The target is Cas2, a CRISPR-associated endoribonuclease. The site was largely a face of beta strands, bordered by loops and helical segments, and the binder was a 112-residue nanobody. All structures and binding outcomes here were predicted by computer rather than measured.

Target sequence: MFVLVTYDVNITSPLGQNRLRQVAKTCLNYGKRVQNSVFECVLTEAQFVLLKDKLSEIISQSDDSICFYKLGNNWKRHVERIGKDTSVDVTDVLIL

Starting nanobody: EVQLVESGGGLVQAGGSLRLSCVASGITLKNKVMAWYRQPPGNERDWVATIIKDLTWYADSVKGRFTVSRDNAKNTLYLQMNSLEPEDTATYYCWDIKRDIWGQGTLVTVSS

In silico complex, binder last:
């Protein structure tokens, strides 16, 4: 499977800066960095489960966010997320 | 209201070119993860391309022929389609993947 990993780690503290380094280091074991916070990963289903588990242990669930975009067809879920929900935008209709 | 509106579809001869547009309203397209999908007649939607910022990925069937681009000033996503083949006949959709918002689609028909 071809998965794009994007992340946003809160680096306002030294602990956050350490988490950012650990996220990047972990992603390097599974794929190629294509931009600062974007990795290309070619994974088996088992590797994808393991990557998600490792990243979930590293991040702050309240402060950090990681998204997994599965490219291609016939995915039951095209996007999976761990950590902070950042899907709501102040310009969205939810602000009515 | 958040809307994506595709346009630029039509009838074209094999070997021809078209440029599709996807205009967003209610959101800015800058930094959004966007995709193009197509649905051939009587079939399921097929992935065409994905764009994150200025990085792009393509299905093998369109690589080298199709190009995705984004114009943030016009809040518009483009799909440039060159060397069109009858197998490219489909309704083309743009998609905001994270928000799960689809456009209405624009029909492309490639005649031999």
């Amino acid at each position: 499977m071809f998965v794009l990993v994007t992340y946003d780690v809160n680096i306002t503290s030294p602990l956050g800066q350490n988490r950012l380094r650990q996220v990047a280091k972990t992603c390097l074991n599974y794929g190629k960095r294509v931009q600062n916070s974007v990795f290309e990963c070619v994974l088996t289903e088992a590797q994808f489960v393991l990557l998600k588990d490792k990243l979930s242990e590293i991040i702050s669930q309240s402060d950090d966010s990681i998204c997994f975009y599965k490219l291609g067809n016939n995915w039951k879920r095209h996007v999976e997320r761990i950590g902070k929900d950042t899907s709501v935008d102040v310009t969205d209709v939810l602000i009515l | 209201e958040v809307q994506l509106v595709e346009s630029g579809g039509g009838l074209v001869q094999a070997g021809g070119s078209l440029r599709l547009s996807c205009v967003a309203s209610g959101i800015t397209l800058k930094n959004k993860v966007m995709a193009w999908y197509r649905q051939p007649p009587g079939n399921e939607r097929d992935w065409v391309a994905t764009i994150i910022k200025d990085l792009t990925w393509y299905a093998d069937s369109v690589k080298g022929r199709f190009t995705v681009s984004r114009d943030n000033a016009k809040n518009t996503l483009y799909l440039q389609m060159n060397s069109l083949e009858p197998e490219d006949t489909a309704t083309y959709y743009c998609w905001d993947i994270k928000r799960d918002i689809w456009g209405q689609g624009t029909l492309v028909t490639v005649s031999s």

Numbering runs sequentially along each chain and follows no antibody scheme. Initially, the binder's CDR2 lay against target F2, L4, V34, Q35, E40 and L71, while CDR1 and CDR3 met at target Y69. Framework residues reached the target loop around G72.

The first candidate combined T50M, D54Y and R99N, and was predicted to perform worse against the target than the starting design. In CDR2, T50 had rested on target L71 and D54 had grazed target Q35, while R99 in CDR3 had skimmed target S87 through D89. The variant could not be placed reliably, so the contacts did not show which swap was responsible.

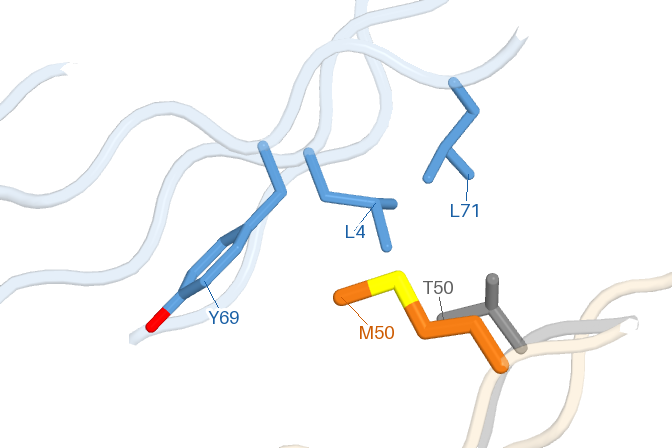
T50M near target L4, Y69 and L71, with the old side chain gray, the new one orange and target residues blue. Throughout, dashed lines are the polar contacts of just the one model drawn; only those that persist from model to model count as bonds in the text.

Under K98D, the modelled interface became stronger. The CDR3 lysine had hydrogen-bonded to target T86. Aspartate instead lay against target Y69 and hydrogen-bonded to it, while forming a salt bridge and a backbone hydrogen bond with target R81. A short acid probably suited this spot because it could accept a bond from the tyrosine and complement the arginine's charge. This became the running best.

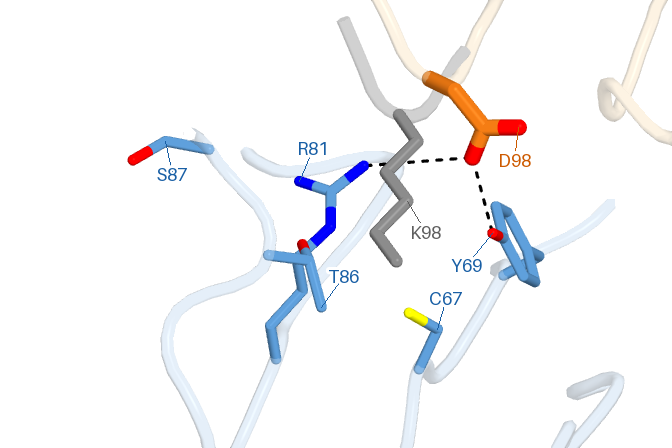
K98D with target C67, Y69, R81, T86 and S87.

When D98S was applied, predicted binding went down. Serine touched target V88 but gave up the bonds to Y69 and R81, and neighbouring binder I97 lost its contact with Y69 too. A small neutral hydroxyl apparently could not stand in for the carboxylate, and D98 stayed.

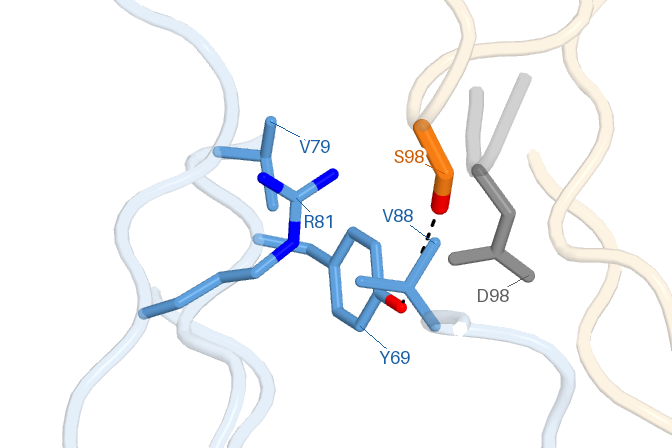
D98S with target Y69, V79, R81 and V88.

The computed outcome of V33L with R99Y was a large loss. V33 in CDR1 had sat against target Y69, whereas binder R99 had only brushed target D92. No dependable binding arrangement emerged. Leucine's longer reach may have crowded Y69, but the swaps were not separated, and both were dropped.

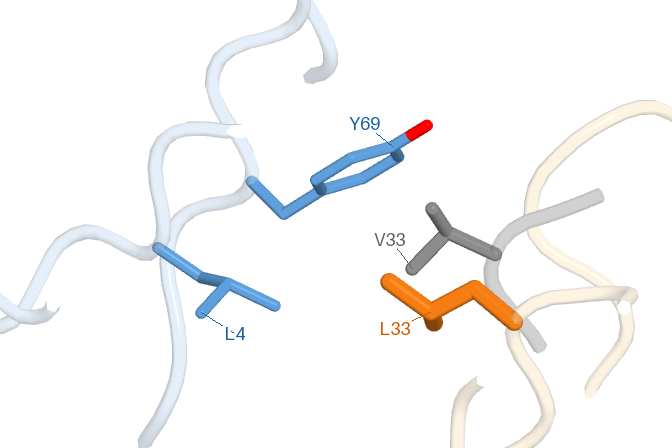
V33L beside target L4 and Y69.

The candidate carrying I52L and W57Y, both in CDR2, was predicted to outperform the running best. Position 52 moved its contact from target L4 to V38. Tyrosine at 57 did what tryptophan had done, covering target F2, L4, E40 and L71 and hydrogen-bonding to E40. The smaller ring may have fitted this mostly greasy patch more comfortably, though the leucine could also have contributed. Both swaps were carried forward.

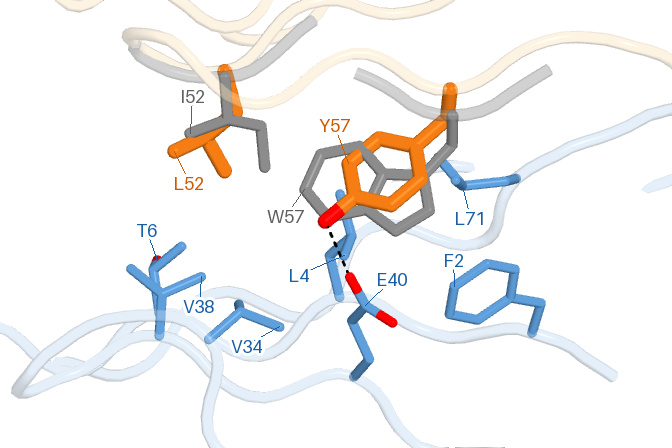
W57Y and I52L with target F2, L4, T6, V34, V38, E40 and L71.

Under G26L, I27T and L55V, the predicted interface became much weaker. CDR1 positions 26 and 27 made only glancing contact near the target's C-terminus, before and after. In CDR2, L55 had nestled against target V34 and Q35, which valine hardly reached, and binder D54 lost a hydrogen bond to Q35. Shortening residue 55 was a plausible cause, though it was not isolated.

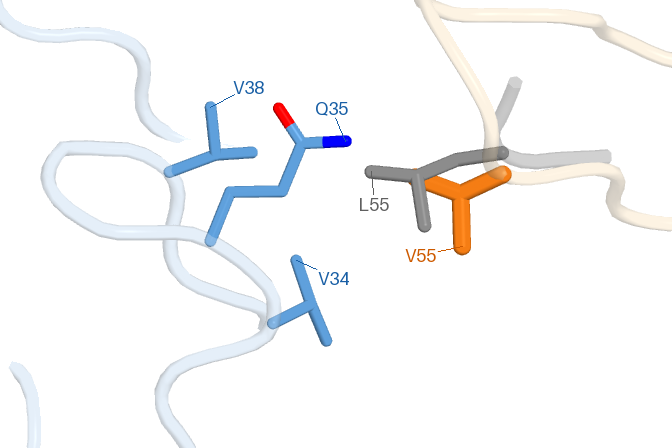
L55V with target V34, Q35 and V38.

With Y57L applied alone, expected binding fell steeply. The ring that had covered target F2, L4 and L71 was gone, as was the hydroxyl available to E40, and the binder no longer had a convincing placement. Hydrophobicity by itself seemed insufficient here.

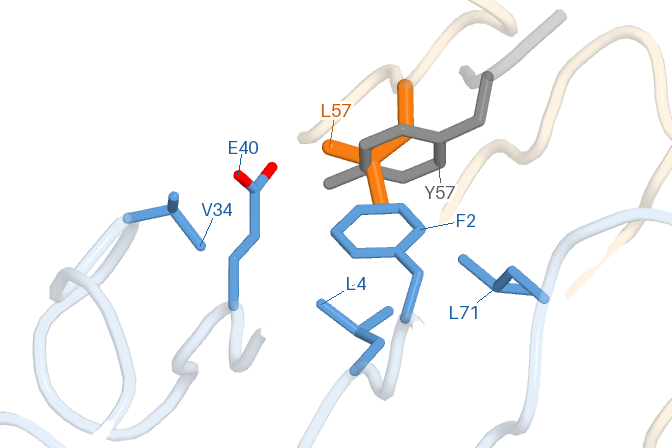
Y57L with target F2, L4, V34, E40 and L71.

The result of K32N plus Y57M was a large predicted loss. Binder K32 in CDR1 had formed a salt bridge with target D92, which neutral asparagine could not reproduce. Methionine offered neither tyrosine's flat face nor a donor for target E40. Either change could have mattered, and the modelled complex was too uncertain to tell.

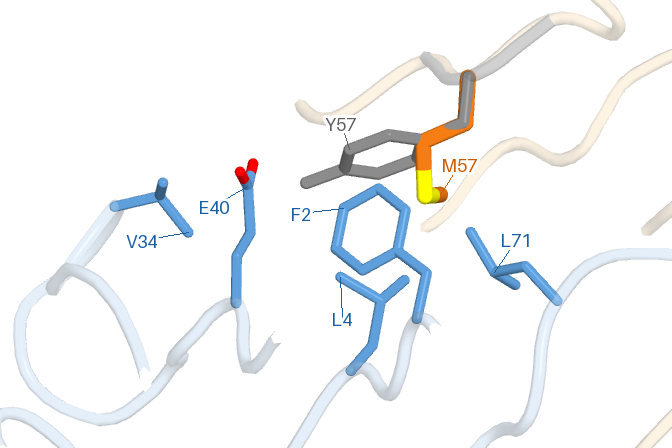
Y57M laid onto the earlier design's pose, with target F2, L4, V34, E40 and L71.

Against the target, Y57A was computed to perform far worse than the running best. Only a methyl group remained where tyrosine had spanned target F2, L4, E40 and L71, and no trustworthy pose was found. This single swap suggested that the ring was an anchor for the interface.

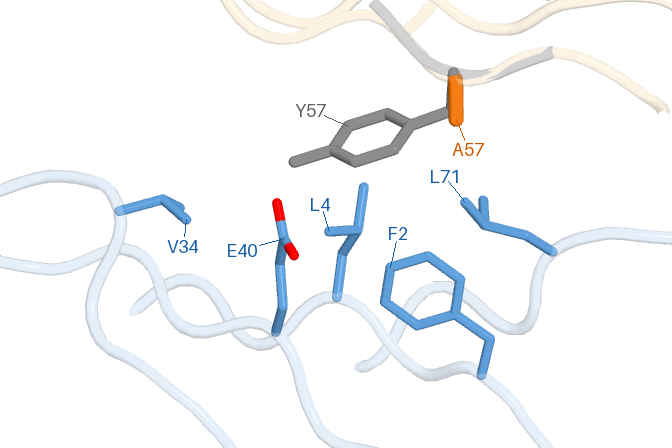
Y57A on the earlier design's pose, beside target F2, L4, V34, E40 and L71.

Under D54T, Y57L and D98N, the modelled interface weakened greatly. The original residues had hydrogen-bonded to target Q35, E40 and Y69 respectively, and D98 had also paired with target R81. The new contacts could not be read reliably. Since Y57L had been very damaging alone, this said little about the other two swaps.

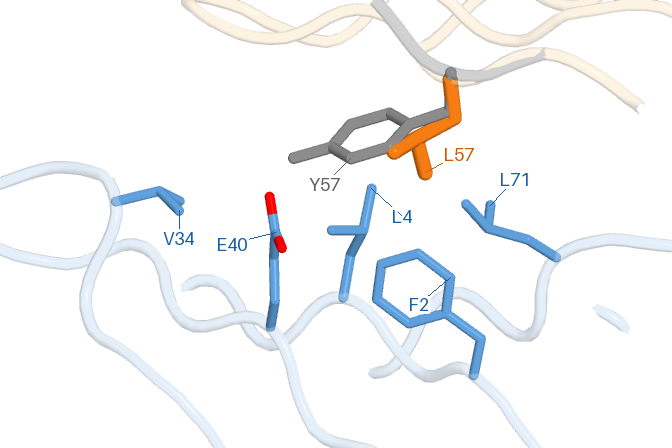
Y57L from this candidate, laid onto the earlier pose with target F2, L4, V34, E40 and L71.

When V33I, K53Q and D100N were applied, predicted binding went up. Binder I33 kept the contact with target Y69, Q53 in CDR2 only grazed target Q35 as lysine had, and N100 in CDR3 gained a faint touch on target T91. The pose shifted, costing binder D54 its hydrogen bond to Q35 and binder I97 its contact with target V79. Isoleucine may have filled the space beside Y69 better, but the contacts did not really explain the gain. All three swaps joined the running best.

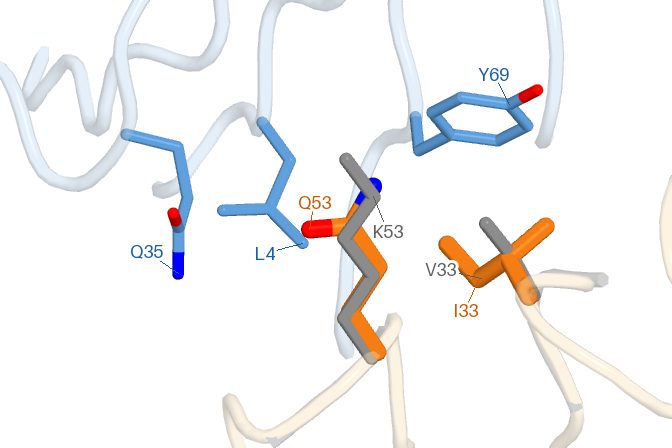
V33I and K53Q with target L4, Q35 and Y69, the old binder laid onto the new pose.

For predicted engagement of the target, I33W was a large loss. Isoleucine had fitted against target Y69, while the tryptophan variant had no credible position on the target. The double ring was probably too bulky for that space.

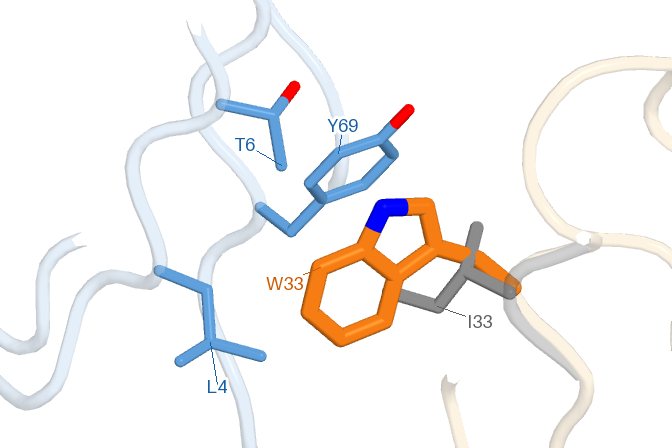
I33W laid onto the earlier design's pose, with target L4, T6 and Y69.

The candidate with I33F, Q53L and W95L was predicted to fare far worse than the running best. Binder F33 still met target Y69, and L53 remained at the fringe of target Q35. In CDR3, however, W95 had leaned on target H78, and leucine found no stable partner. The pose shifted, and binder D54 regained its bond to Q35. Losing the ring at 95, adding bulk at 33, or both could have accounted for the decline.

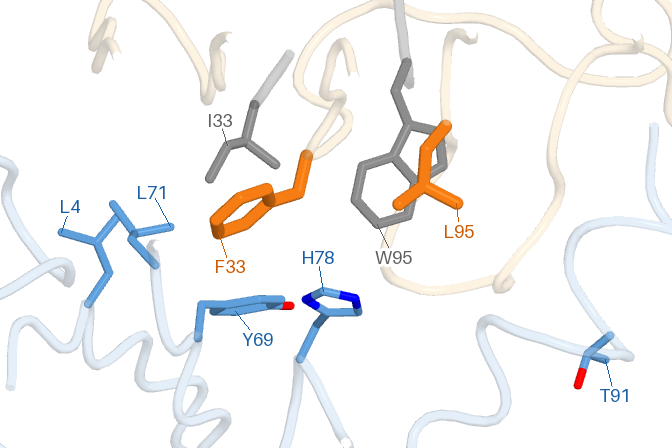
I33F and W95L with target L4, Y69, L71, H78 and T91.

Under L52F and L55I, the computed interface became much weaker. Phenylalanine pressed against target L4, T6 and V38, which L52 by then touched only lightly, and I55 retained target V34 and Q35. The binder shifted, bringing its Y37 and W95 onto target W75 and giving I97 a backbone hydrogen bond to target H78, while framework W47 came off target L71. The larger residue at 52 may have levered the binder out of a better seat, despite the new contacts.

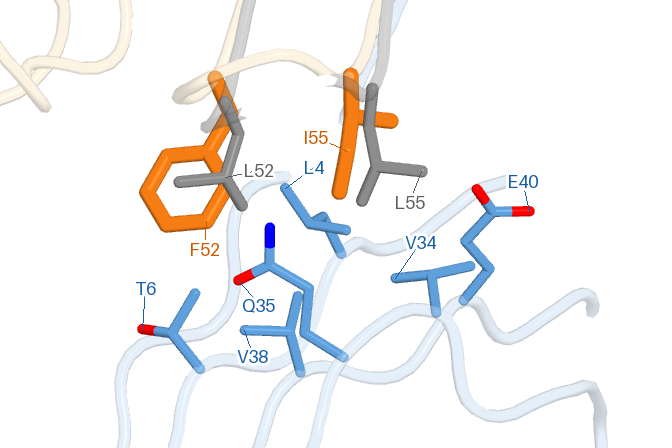
L55I and L52F with target L4, T6, V34, Q35, V38 and E40.

With Y57W and N100S applied, predicted binding dropped sharply. Tryptophan covered the same target residues as tyrosine and kept the hydrogen bond to E40, while binder position 100 traded a marginal contact with target T91 for one with L94. These contacts did not explain so large a drop. The result was consistent with a preference for tyrosine at 57, although neither comparison with tryptophan involved that swap alone.

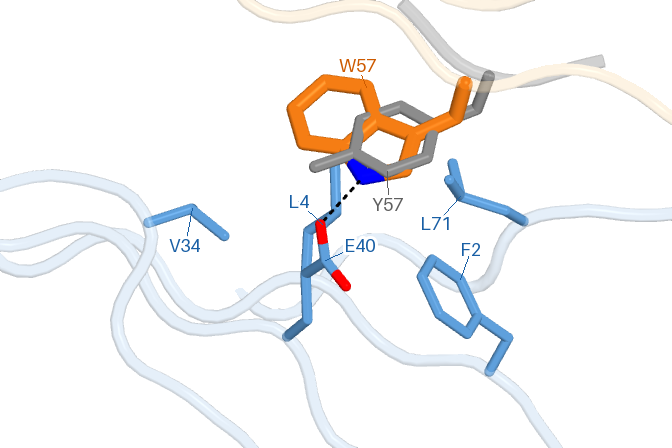
Y57W with target F2, L4, V34, E40 and L71.

The modelled outcome of L52F, L55R and D98N was a heavy loss. Binder F52 again lay on target L4, T6 and V38. R55 kept contact with target V34 and gained a salt bridge to E40, but came near the target's own positively charged K32. N98 hydrogen-bonded to target Y69 and R81 without aspartate's salt bridge. Crowding, repulsion and the missing charge pair were all possible causes.

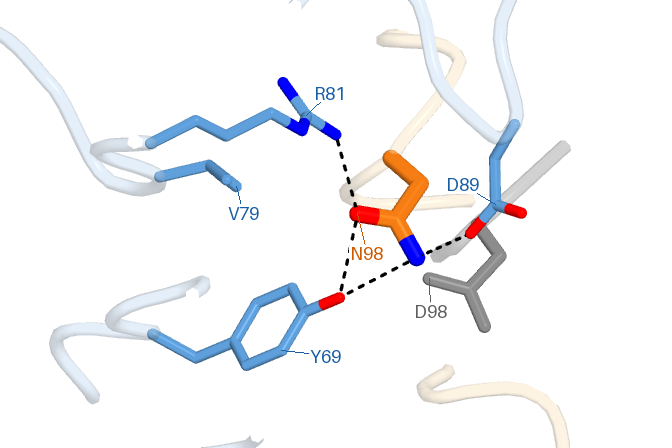
D98N with target Y69, V79, R81 and D89.

The L52E and L55V candidate was expected to perform far worse than the running best. The binder adopted a different pose, with E52 against target I11 and V55 making no lasting contact. Putting a charge beside nonpolar target L4 and V38, while shortening the leucine that had reached V34 and Q35, probably made the earlier arrangement unfavorable.

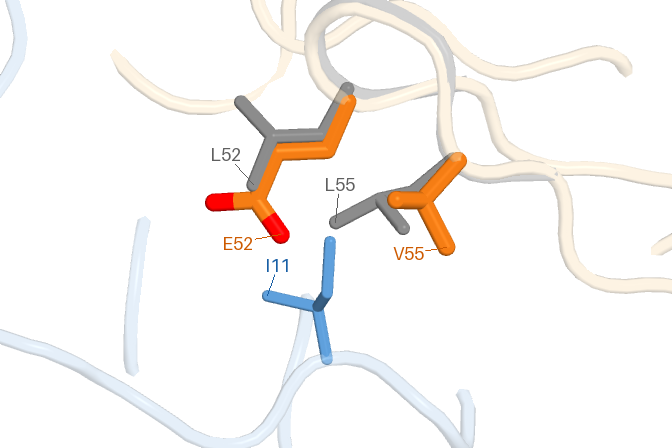
L52E and L55V with target I11, the old binder laid onto the new pose.

The best design overall carried V33I, I52L, K53Q, W57Y, K98D and D100N. It was predicted to bind far better than the starting nanobody, and its interface was modelled with confidence.

Final sequence: EVQLVESGGGLVQAGGSLRLSCVASGITLKNKIMAWYRQPPGNERDWVATILQDLTYYADSVKGRFTVSRDNAKNTLYLQMNSLEPEDTATYYCWDIDRNIWGQGTLVTVSS

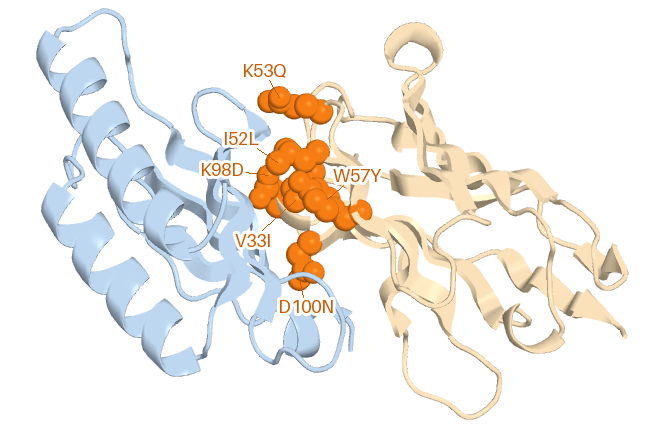
The whole final complex, with the target pale blue, the binder pale orange and side chains that differ from the start as orange spheres.

Taken together, the predictions favored an aromatic hydrogen-bond donor at binder position 57, apparently tyrosine for preference, over target F2, L4, E40 and L71. They also favored aspartate at 98, facing target Y69 and R81. These positions had the clearest support from single swaps.

Around them, the favored binder had a compact, beta-branched hydrophobic residue at 33 against target Y69, leucines at 52 and 55 near target V38, V34 and Q35, and tryptophan at 95 on target H78. That evidence came mostly from combined swaps and was less certain, and Q53 and N100 had no separately demonstrated benefit. Binder Y37, W47 and T50 held the target loop from L71 to N73, binder I97 rested on target Y69, and framework W102 met target I95.

The predictions argued against removing the ring at 57, losing the acid at 98 or putting tryptophan at 33. More tentatively, they disfavored bulk or charge at 52, replacing leucine at 55 and shrinking residue 95, even when the candidate picked up new contacts.